The target was a DUF86 domain-containing protein from Paenibacillaceae, and the sequence used may represent a single domain of it. Its site was a mostly helical surface, rich in glutamate and bordered by the N-terminal loop. The binder was a nanobody (VHH).

Target sequence: MKKIDVNKTLEEIDGEVWDDPGKTTKLIRTCHELRKVPLKDLTADNLRLMIGQKLNLEHLVPLALGILAKDPFVETQFYRGDLLAYVLKNTNEEFWNQHHDLYLELDEVMSVVKQTFEELSPLLNHFNPYQIE

Starting nanobody: QVQLVESGGGLVQPGGSLRLSCAASGFIYSINIMGWYRQAPGKQRELVARFADNGGIYYADSVKGRFTISGDNAKNTVYLQMNSLKPEDTAVYYCNALEVLEGNYYVWERYWGQGTQVTVSS

The predicted pose of the binder on its target:
Amino acid sequence: MKKIDVNKTLEEIDGEVWDDPGKTTKLIRTCHELRKVPLKDLTADNLRLMIGQKLNLEHLVPLALGILAKDPFVETQFYRGDLLAYVLKNTNEEFWNQHHDLYLELDEVMSVVKQTFEELSPLLNHFNPYQIE
Amino acid sequence: QVQLVESGGGLVQPGGSLRLSCAASGFIYSINIMGWYRQAPGKQRELVARFADNGGIYYADSVKGRFTISGDNAKNTVYLQMNSLKPEDTAVYYCNALEVLEGNYYVWERYWGQGTQVTVSS
């Protein structure tokens, strides 16, 4: 079980207030802005973006897991499954060893995805409505 | 605050059938996923079957074609029909539920039942 006060912002949770970034890229500006948004108001795309920058993973990965539990193939900005892909690409053995309870949730999500591929692959490989004997 | 109550376990001969049920009670905000894990003596708990409120269903390879999970969302209840039972299906079967909370202290909460014994005696 993971307890997080979703009415708080990342700034409130970690106690770090970043300096004004000034004139900078949209990505950097967005990261600064999202640290001031209550967790409950962060979208799946916000999570993907922040996780892609490896920011606040210990708080944002649990939020992503809740979304992924309901639909592992959720699409944010790029493709069906991109949130899951970003979680997998931006975490490592050290993170999951420190958060073993979260890994059990990820493992369930991955099992659902693996089943989908196991069911679809043979159908895709053998489907040919134009087969001539 | 959510309690899960399993029923339907027991002793059965190989090739037999059992039907497990699991009902959620207590204060229920929203249950999105229910399912079954099992644990045999000396082994780790494993996911057997999973039913999501979006209609998604998962079965472990070891039970595909023999077990059927179904649900009644109006009653917050999940069922596991177990056919063609084998001695290797002997385990304690645990109902579980995942509630994904919005606007509260928790992101999500997973609940576990106390388990029901299924024994397939050769």

All structures were modeled, and every binding outcome is a prediction drawn from them rather than a measurement. Numbering is sequential along each chain and follows no antibody scheme. All swaps were in the nanobody.

## Design 1: N32H/R110F

N32H/R110F sent computed binding far below that of the starting nanobody. R110 in CDR3 had formed salt bridges with target E105 and E108, whereas N32 in CDR1 only grazed target K70. The variant could not be placed reliably. Removing a positive charge beside two glutamates was the likelier cause, although the swaps were not separated.

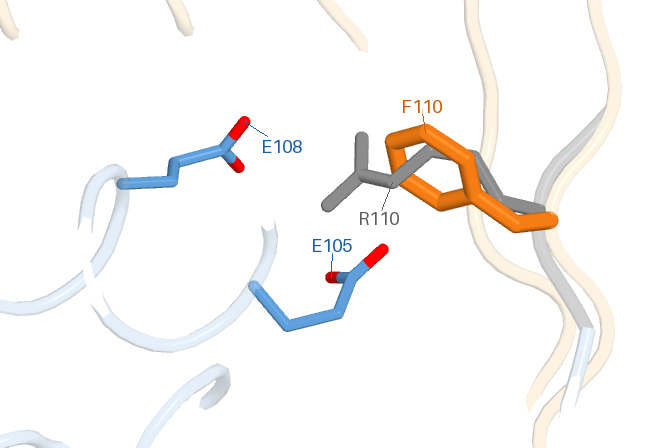
R110F near target E105 and E108, with the variant laid onto the earlier pose, the old side chain gray, the new one orange and target residues blue. These views use one predicted model apiece and draw its polar contacts as dashes; a bond that most other predictions lack is treated as absent in the text.

## Design 2: V100I/V107M

With V100I/V107M, both in CDR3, computed binding went up, making this the best design so far. V100 had rested against target G66 and K70, and isoleucine kept only the K70 contact. Position 107 traded target I4 and L63 for V6. Elsewhere, nanobody Y105 moved from target D5 to I67, nanobody W108 gained target G66, and nanobody Y58 lost target V112. The larger hydrophobic side chains may have reseated the loop, but neither could be credited alone.

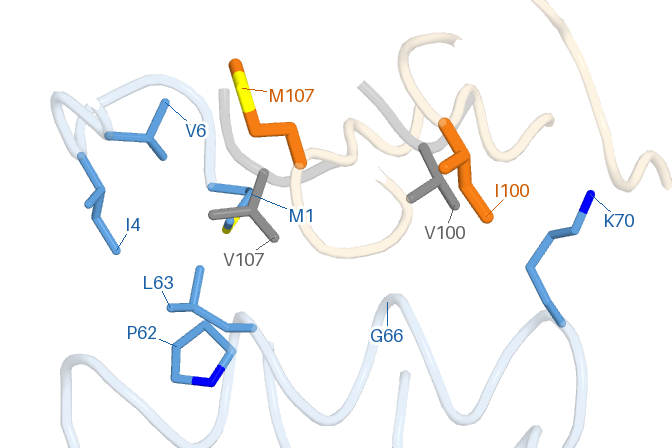
V107M and V100I with target M1, I4, V6, P62, L63, G66 and K70.

## Design 3: N32A/G56S/M107A

N32A/G56S/M107A was predicted to be neutral and was not kept. Position 32 still grazed target K70, and position 56 in CDR2 made no lasting contact as either glycine or serine. Alanine at 107 gave up the packing against target V6 and only brushed target M1. The methionine contact therefore seemed dispensable, unless the other swaps offset its loss.

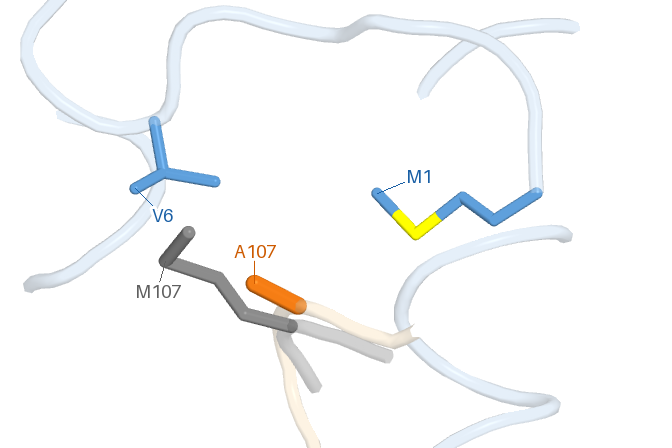
M107A beside target M1 and V6.

## Design 4: Y105F/Y111S

Computed binding dropped sharply with the CDR3 swaps Y105F/Y111S. Y105 had lain against target I67, but phenylalanine, which lacks the hydroxyl, held no stable contact. Position 111 engaged the target neither before nor after. Its tyrosine may have supported the loop's shape, so the loss could not be assigned to position 105.

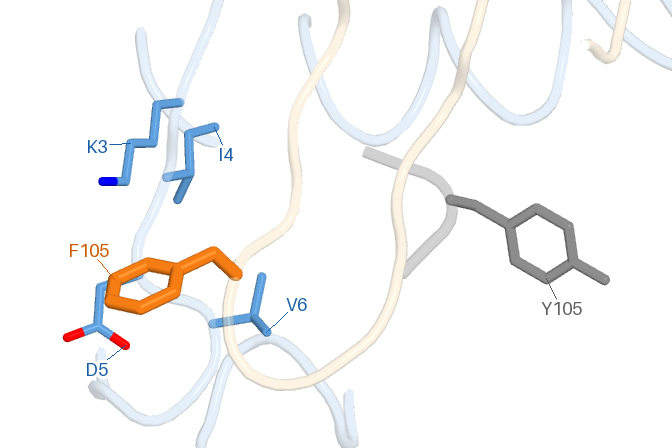
Y105F near target K3, I4, D5 and V6, with the old binder laid onto the new pose.

## Design 5: I33P

The single swap I33P was predicted to be strongly deleterious. I33 in CDR1 had packed against target A69, and no dependable complex emerged with proline. Proline restricts the backbone and removes its amide hydrogen, so it may have distorted the local fold as well as removing a hydrophobic contact.

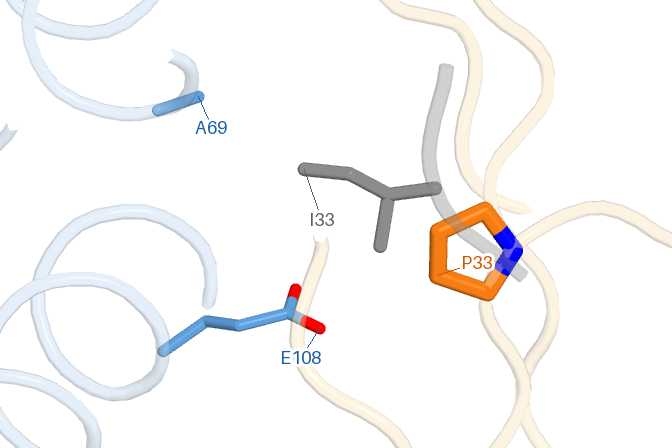
I33P with target A69 and E108.

## Design 6: R50K

R50K took computed binding down steeply. R50 in CDR2 had formed a salt bridge with target E108, hydrogen-bonded to the backbone of target A69, and packed against target E108 and V112. The lysine variant had no trustworthy placement. Positive charge alone was apparently insufficient, probably because lysine cannot reach several partners at once as arginine's broad guanidinium group can.

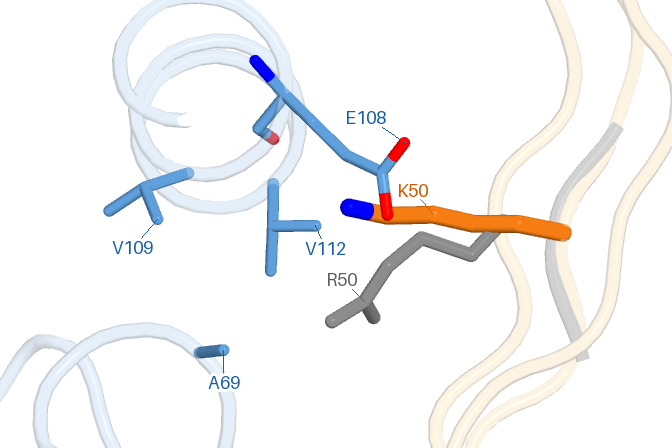
R50K among target A69, E108, V109 and V112, with the variant laid onto the earlier pose.

## Design 7: R50L/D53Y

For R50L/D53Y, the prediction was strongly deleterious. Leucine still touched target E108 but could supply neither the salt bridge nor the hydrogen bond, and it no longer reached target V112. Position 53 in CDR2 had no stable contact in either form. Nanobody I57 also lost its backbone hydrogen bond to target Q115, while nanobody Y105 and W108 lost target I67 and G66, respectively. Together with R50K, this suggested that the arginine helped align the wider interface.

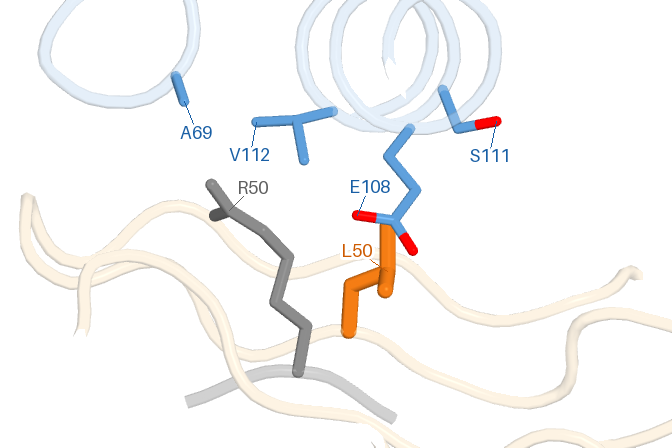
R50L with target A69, E108, S111 and V112.

## Design 8: L98R/I100L

A large fall in computed binding followed L98R/I100L in CDR3. L98 had lightly touched target A69 and E105, and I100 had rested on target K70. The new contacts were too uncertain to read. Arginine may have been too long for its space despite the nearby glutamate, or leucine's different branching may have fitted poorly.

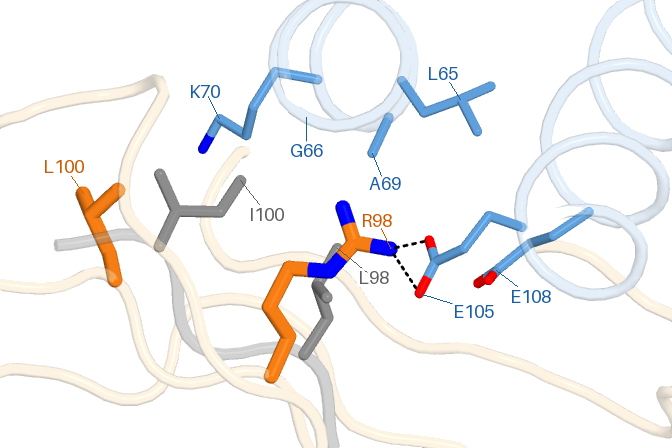
L98R and I100L with target L65, G66, A69, K70, E105 and E108.

## Design 9: Y58F/I100L

Y58F/I100L was predicted to be highly deleterious. Y58 in CDR2 had lain along target S111 and Q115, with I100 against target K70, and the variant yielded no reliable complex. Sharing I100L with design 8 cast suspicion on the leucine, but loss of the tyrosine hydroxyl could also have contributed.

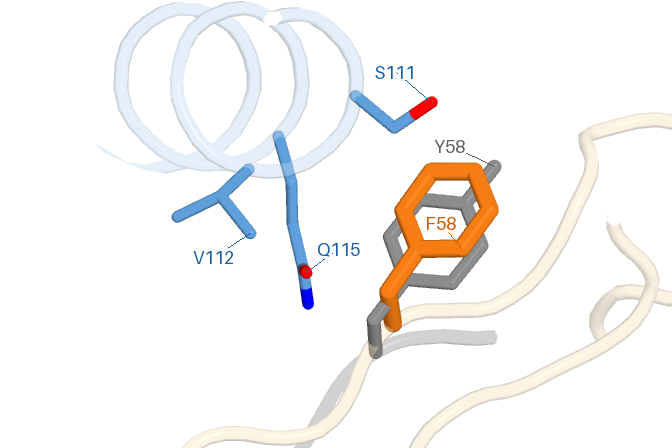
Y58F beside target S111, V112 and Q115.

## Design 10: Y58F/Y106H/Y111I

Computed binding went down with Y58F/Y106H/Y111I. F58 retained target S111 and Q115 and added target V112, but neighboring I57 lost its backbone hydrogen bond to target Q115. In CDR3, H106 kept the tyrosine's packing against target L63 and I67, lost target K40, and hydrogen-bonded to the backbone of target L42. Position 111 still had no lasting contact. The gains apparently did not repay the losses, though F58 was at least compatible with a well-defined complex.

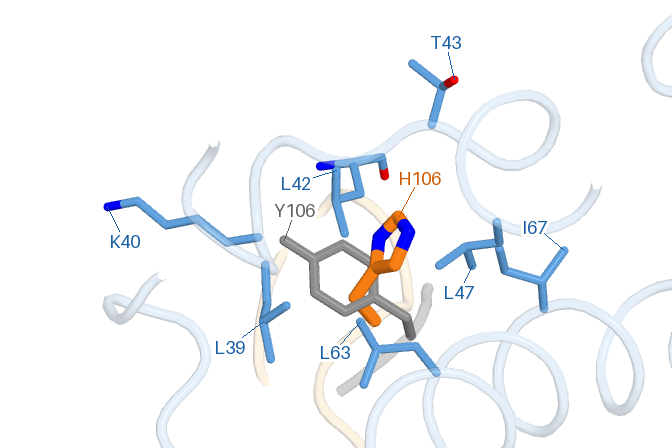
Y106H with target residues including K40, L42, L63 and I67.

## Design 11: L101Y

L101Y was predicted to be beneficial and joined V100I/V107M in the best design so far. Neither leucine nor tyrosine at this CDR3 position made a persistent contact with the target, so the contacts did not explain the gain. An effect on loop conformation was one possibility.

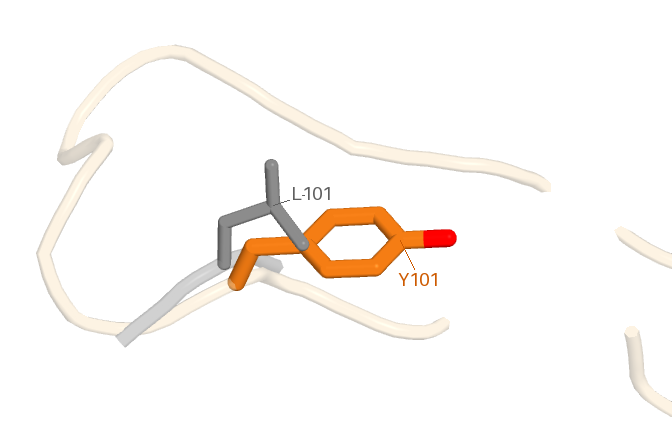
L101Y, with no target residue close enough to be drawn.

## Design 12: I28T/Y59H/Y105G

I28T/Y59H/Y105G raised computed binding, and all three swaps were carried forward. Position 28 in CDR1 stayed out of steady contact. H59 in CDR2 kept the hydrogen bond to target Q115, which came from its backbone. Glycine at 105 gave up the packing against target I67 and only skimmed target K40. An aromatic ring was thus not required there, making that lost contact a doubtful explanation for design 4. The source of the gain remained unclear.

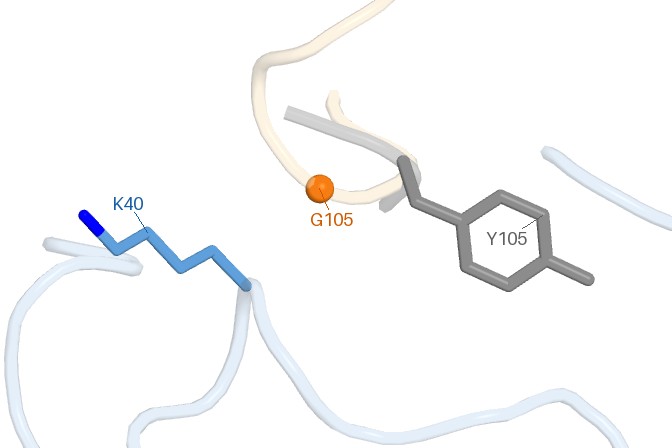
Y105G near target K40, with the old binder laid onto the new pose.

## Design 13: Y101F/R110W

With Y101F/R110W, computed binding fell far below that of the best design so far. R110 had packed against target E105 and formed salt bridges with target E105 and E108, while Y101 had no stable contact. The variant could not be positioned with confidence. As in design 1, an uncharged ring probably suited this acidic patch poorly, although a second swap was again present.

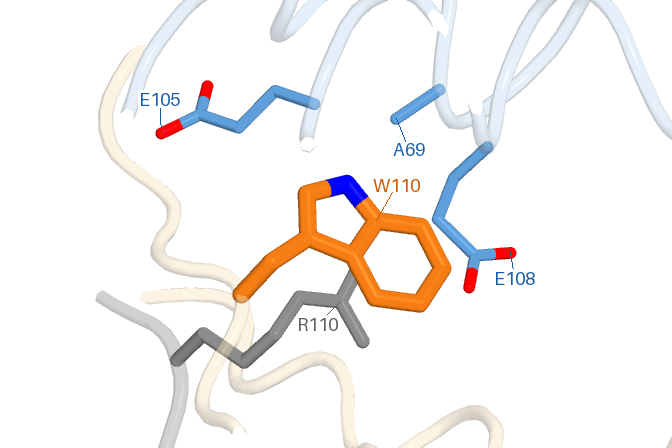
R110W with target A69, E105 and E108.

## Design 14: Y58K/Y106R/W108E

The triple swap Y58K/Y106R/W108E was predicted to be severely deleterious. W108 in CDR3 had packed against target M1, G66, L102 and E105 and hydrogen-bonded to the backbone of target P62. Y106 had covered target I67, and Y58 had covered target S111 and Q115. No credible complex remained. Replacing all three rings with charges likely removed much of the packing, and the new glutamate may have repelled target E105.

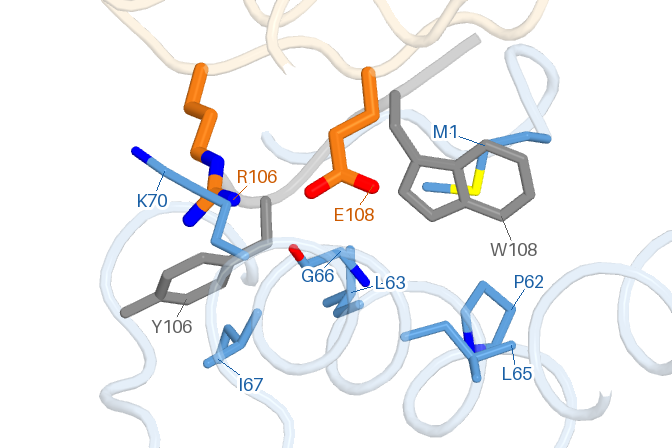
W108E and Y106R near target M1, P62, G66 and I67, with the variant laid onto the earlier pose.

## Design 15: I57T

Computed binding was essentially unchanged by I57T, which was not adopted. Both residues at this CDR2 position hydrogen-bonded to target Q115 through their backbone. Threonine, being β-branched like isoleucine, presumably preserved the main-chain geometry that this bond needed.

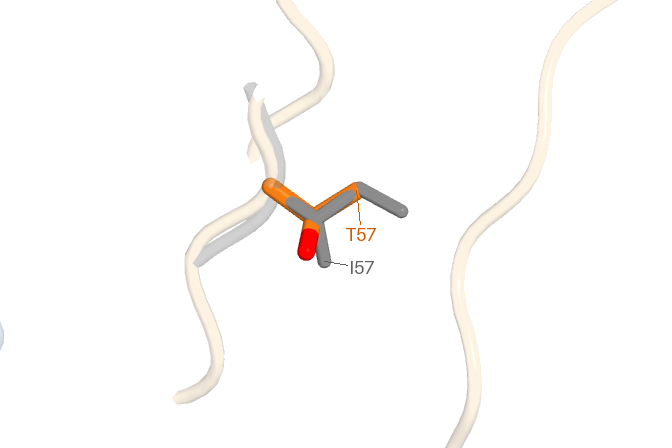
I57T, shown without target residues because none is near enough to be drawn.

## Design 16: H59Y/I100V

H59Y/I100V, which restored two starting residues, was predicted to be deleterious. Position 59 kept its backbone hydrogen bond to target Q115, and position 100 still lay against target K70, so the contacts offered no explanation. The result agreed with the gains in designs 2 and 12 without showing which position mattered.

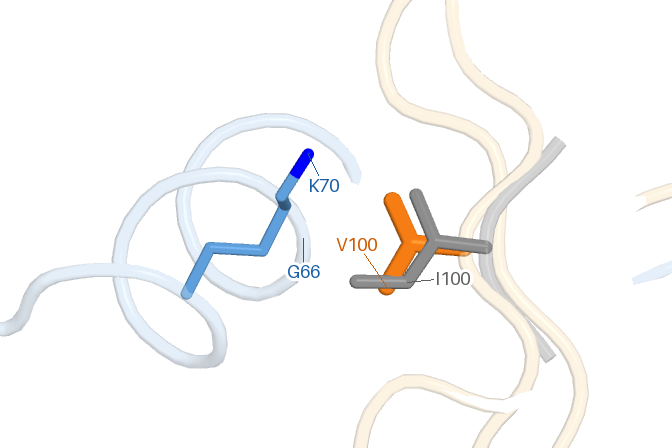
I100V beside target G66 and K70.

## Design 17: N32D/Y58P/N104F

N32D/Y58P/N104F lowered computed binding. Two glancing contacts became firmer: D32 formed a salt bridge with target K70, and F104 in CDR3 packed against target V6. P58 retained target S111 and Q115 and added target V112. However, nanobody I57 and H59 both lost their backbone hydrogen bonds to target Q115, with I57 packing against it instead, and framework L47 lost target E108. Proline probably distorted the CDR2 backbone enough to outweigh the new contacts.

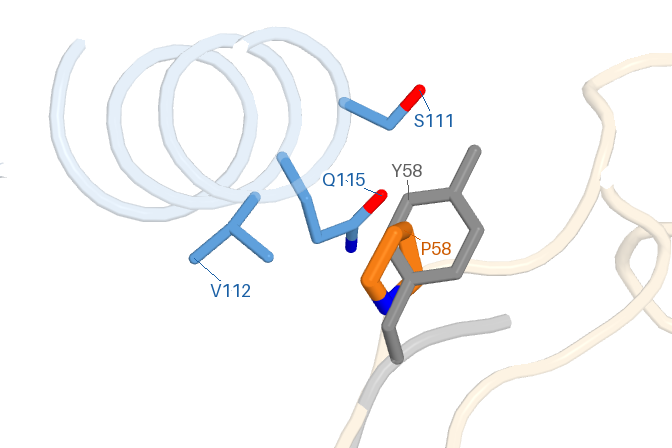
Y58P with target S111, V112 and Q115.

## The final design and what the target favored

Design 12 was the best overall, with computed binding far above that of the starting nanobody. It carried I28T/Y59H/V100I/L101Y/Y105G/V107M, and its interface was modeled with confidence.

Final nanobody: QVQLVESGGGLVQPGGSLRLSCAASGFTYSINIMGWYRQAPGKQRELVARFADNGGIYHADSVKGRFTISGDNAKNTVYLQMNSLKPEDTAVYYCNALEIYEGNGYMWERYWGQGTQVTVSS

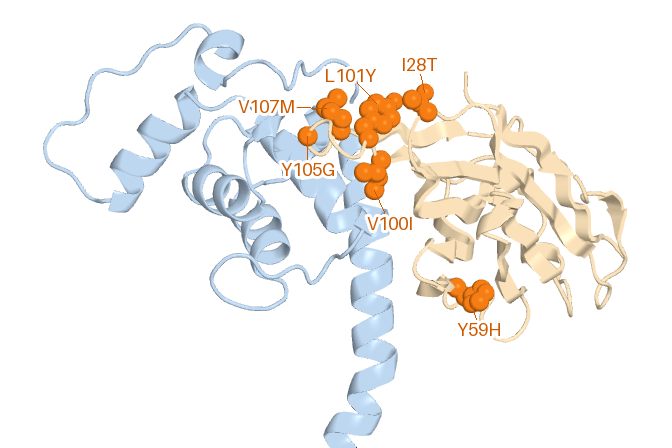
The final complex, with the target pale blue, the nanobody pale orange and side chains that differ from the start as orange spheres.

The predictions favored arginines facing the target's acidic helix: nanobody R50 against target E108 and the backbone of A69, and nanobody R110 against target E105 and E108. Framework Y37 and L47 also met target E108, and framework K64 paired with target E118 and E119. The evidence was clearest at position 50, where even lysine was strongly disfavored.

Around these charges, the models favored hydrophobic and aromatic packing. Nanobody I33 lay on target A69, I100 on target K70, Y106 on target I67, and W108 among target M1, G66, L102 and E105. They also favored a CDR2 backbone that let positions 57 and 59 hydrogen-bond to target Q115, with tyrosine between them. Tyrosine was preferred to leucine at 101 despite having no steady contact, while positions 57, 105 and 107 accepted certain smaller residues.

The predictions argued against replacing either arginine and against proline at 33. Less directly, because other swaps accompanied them, they argued against proline at 58, leucine at 100, loss of Y111, and charges in place of the interface aromatics. Added contacts did not raise computed binding when backbone hydrogen bonds to target Q115 were lost.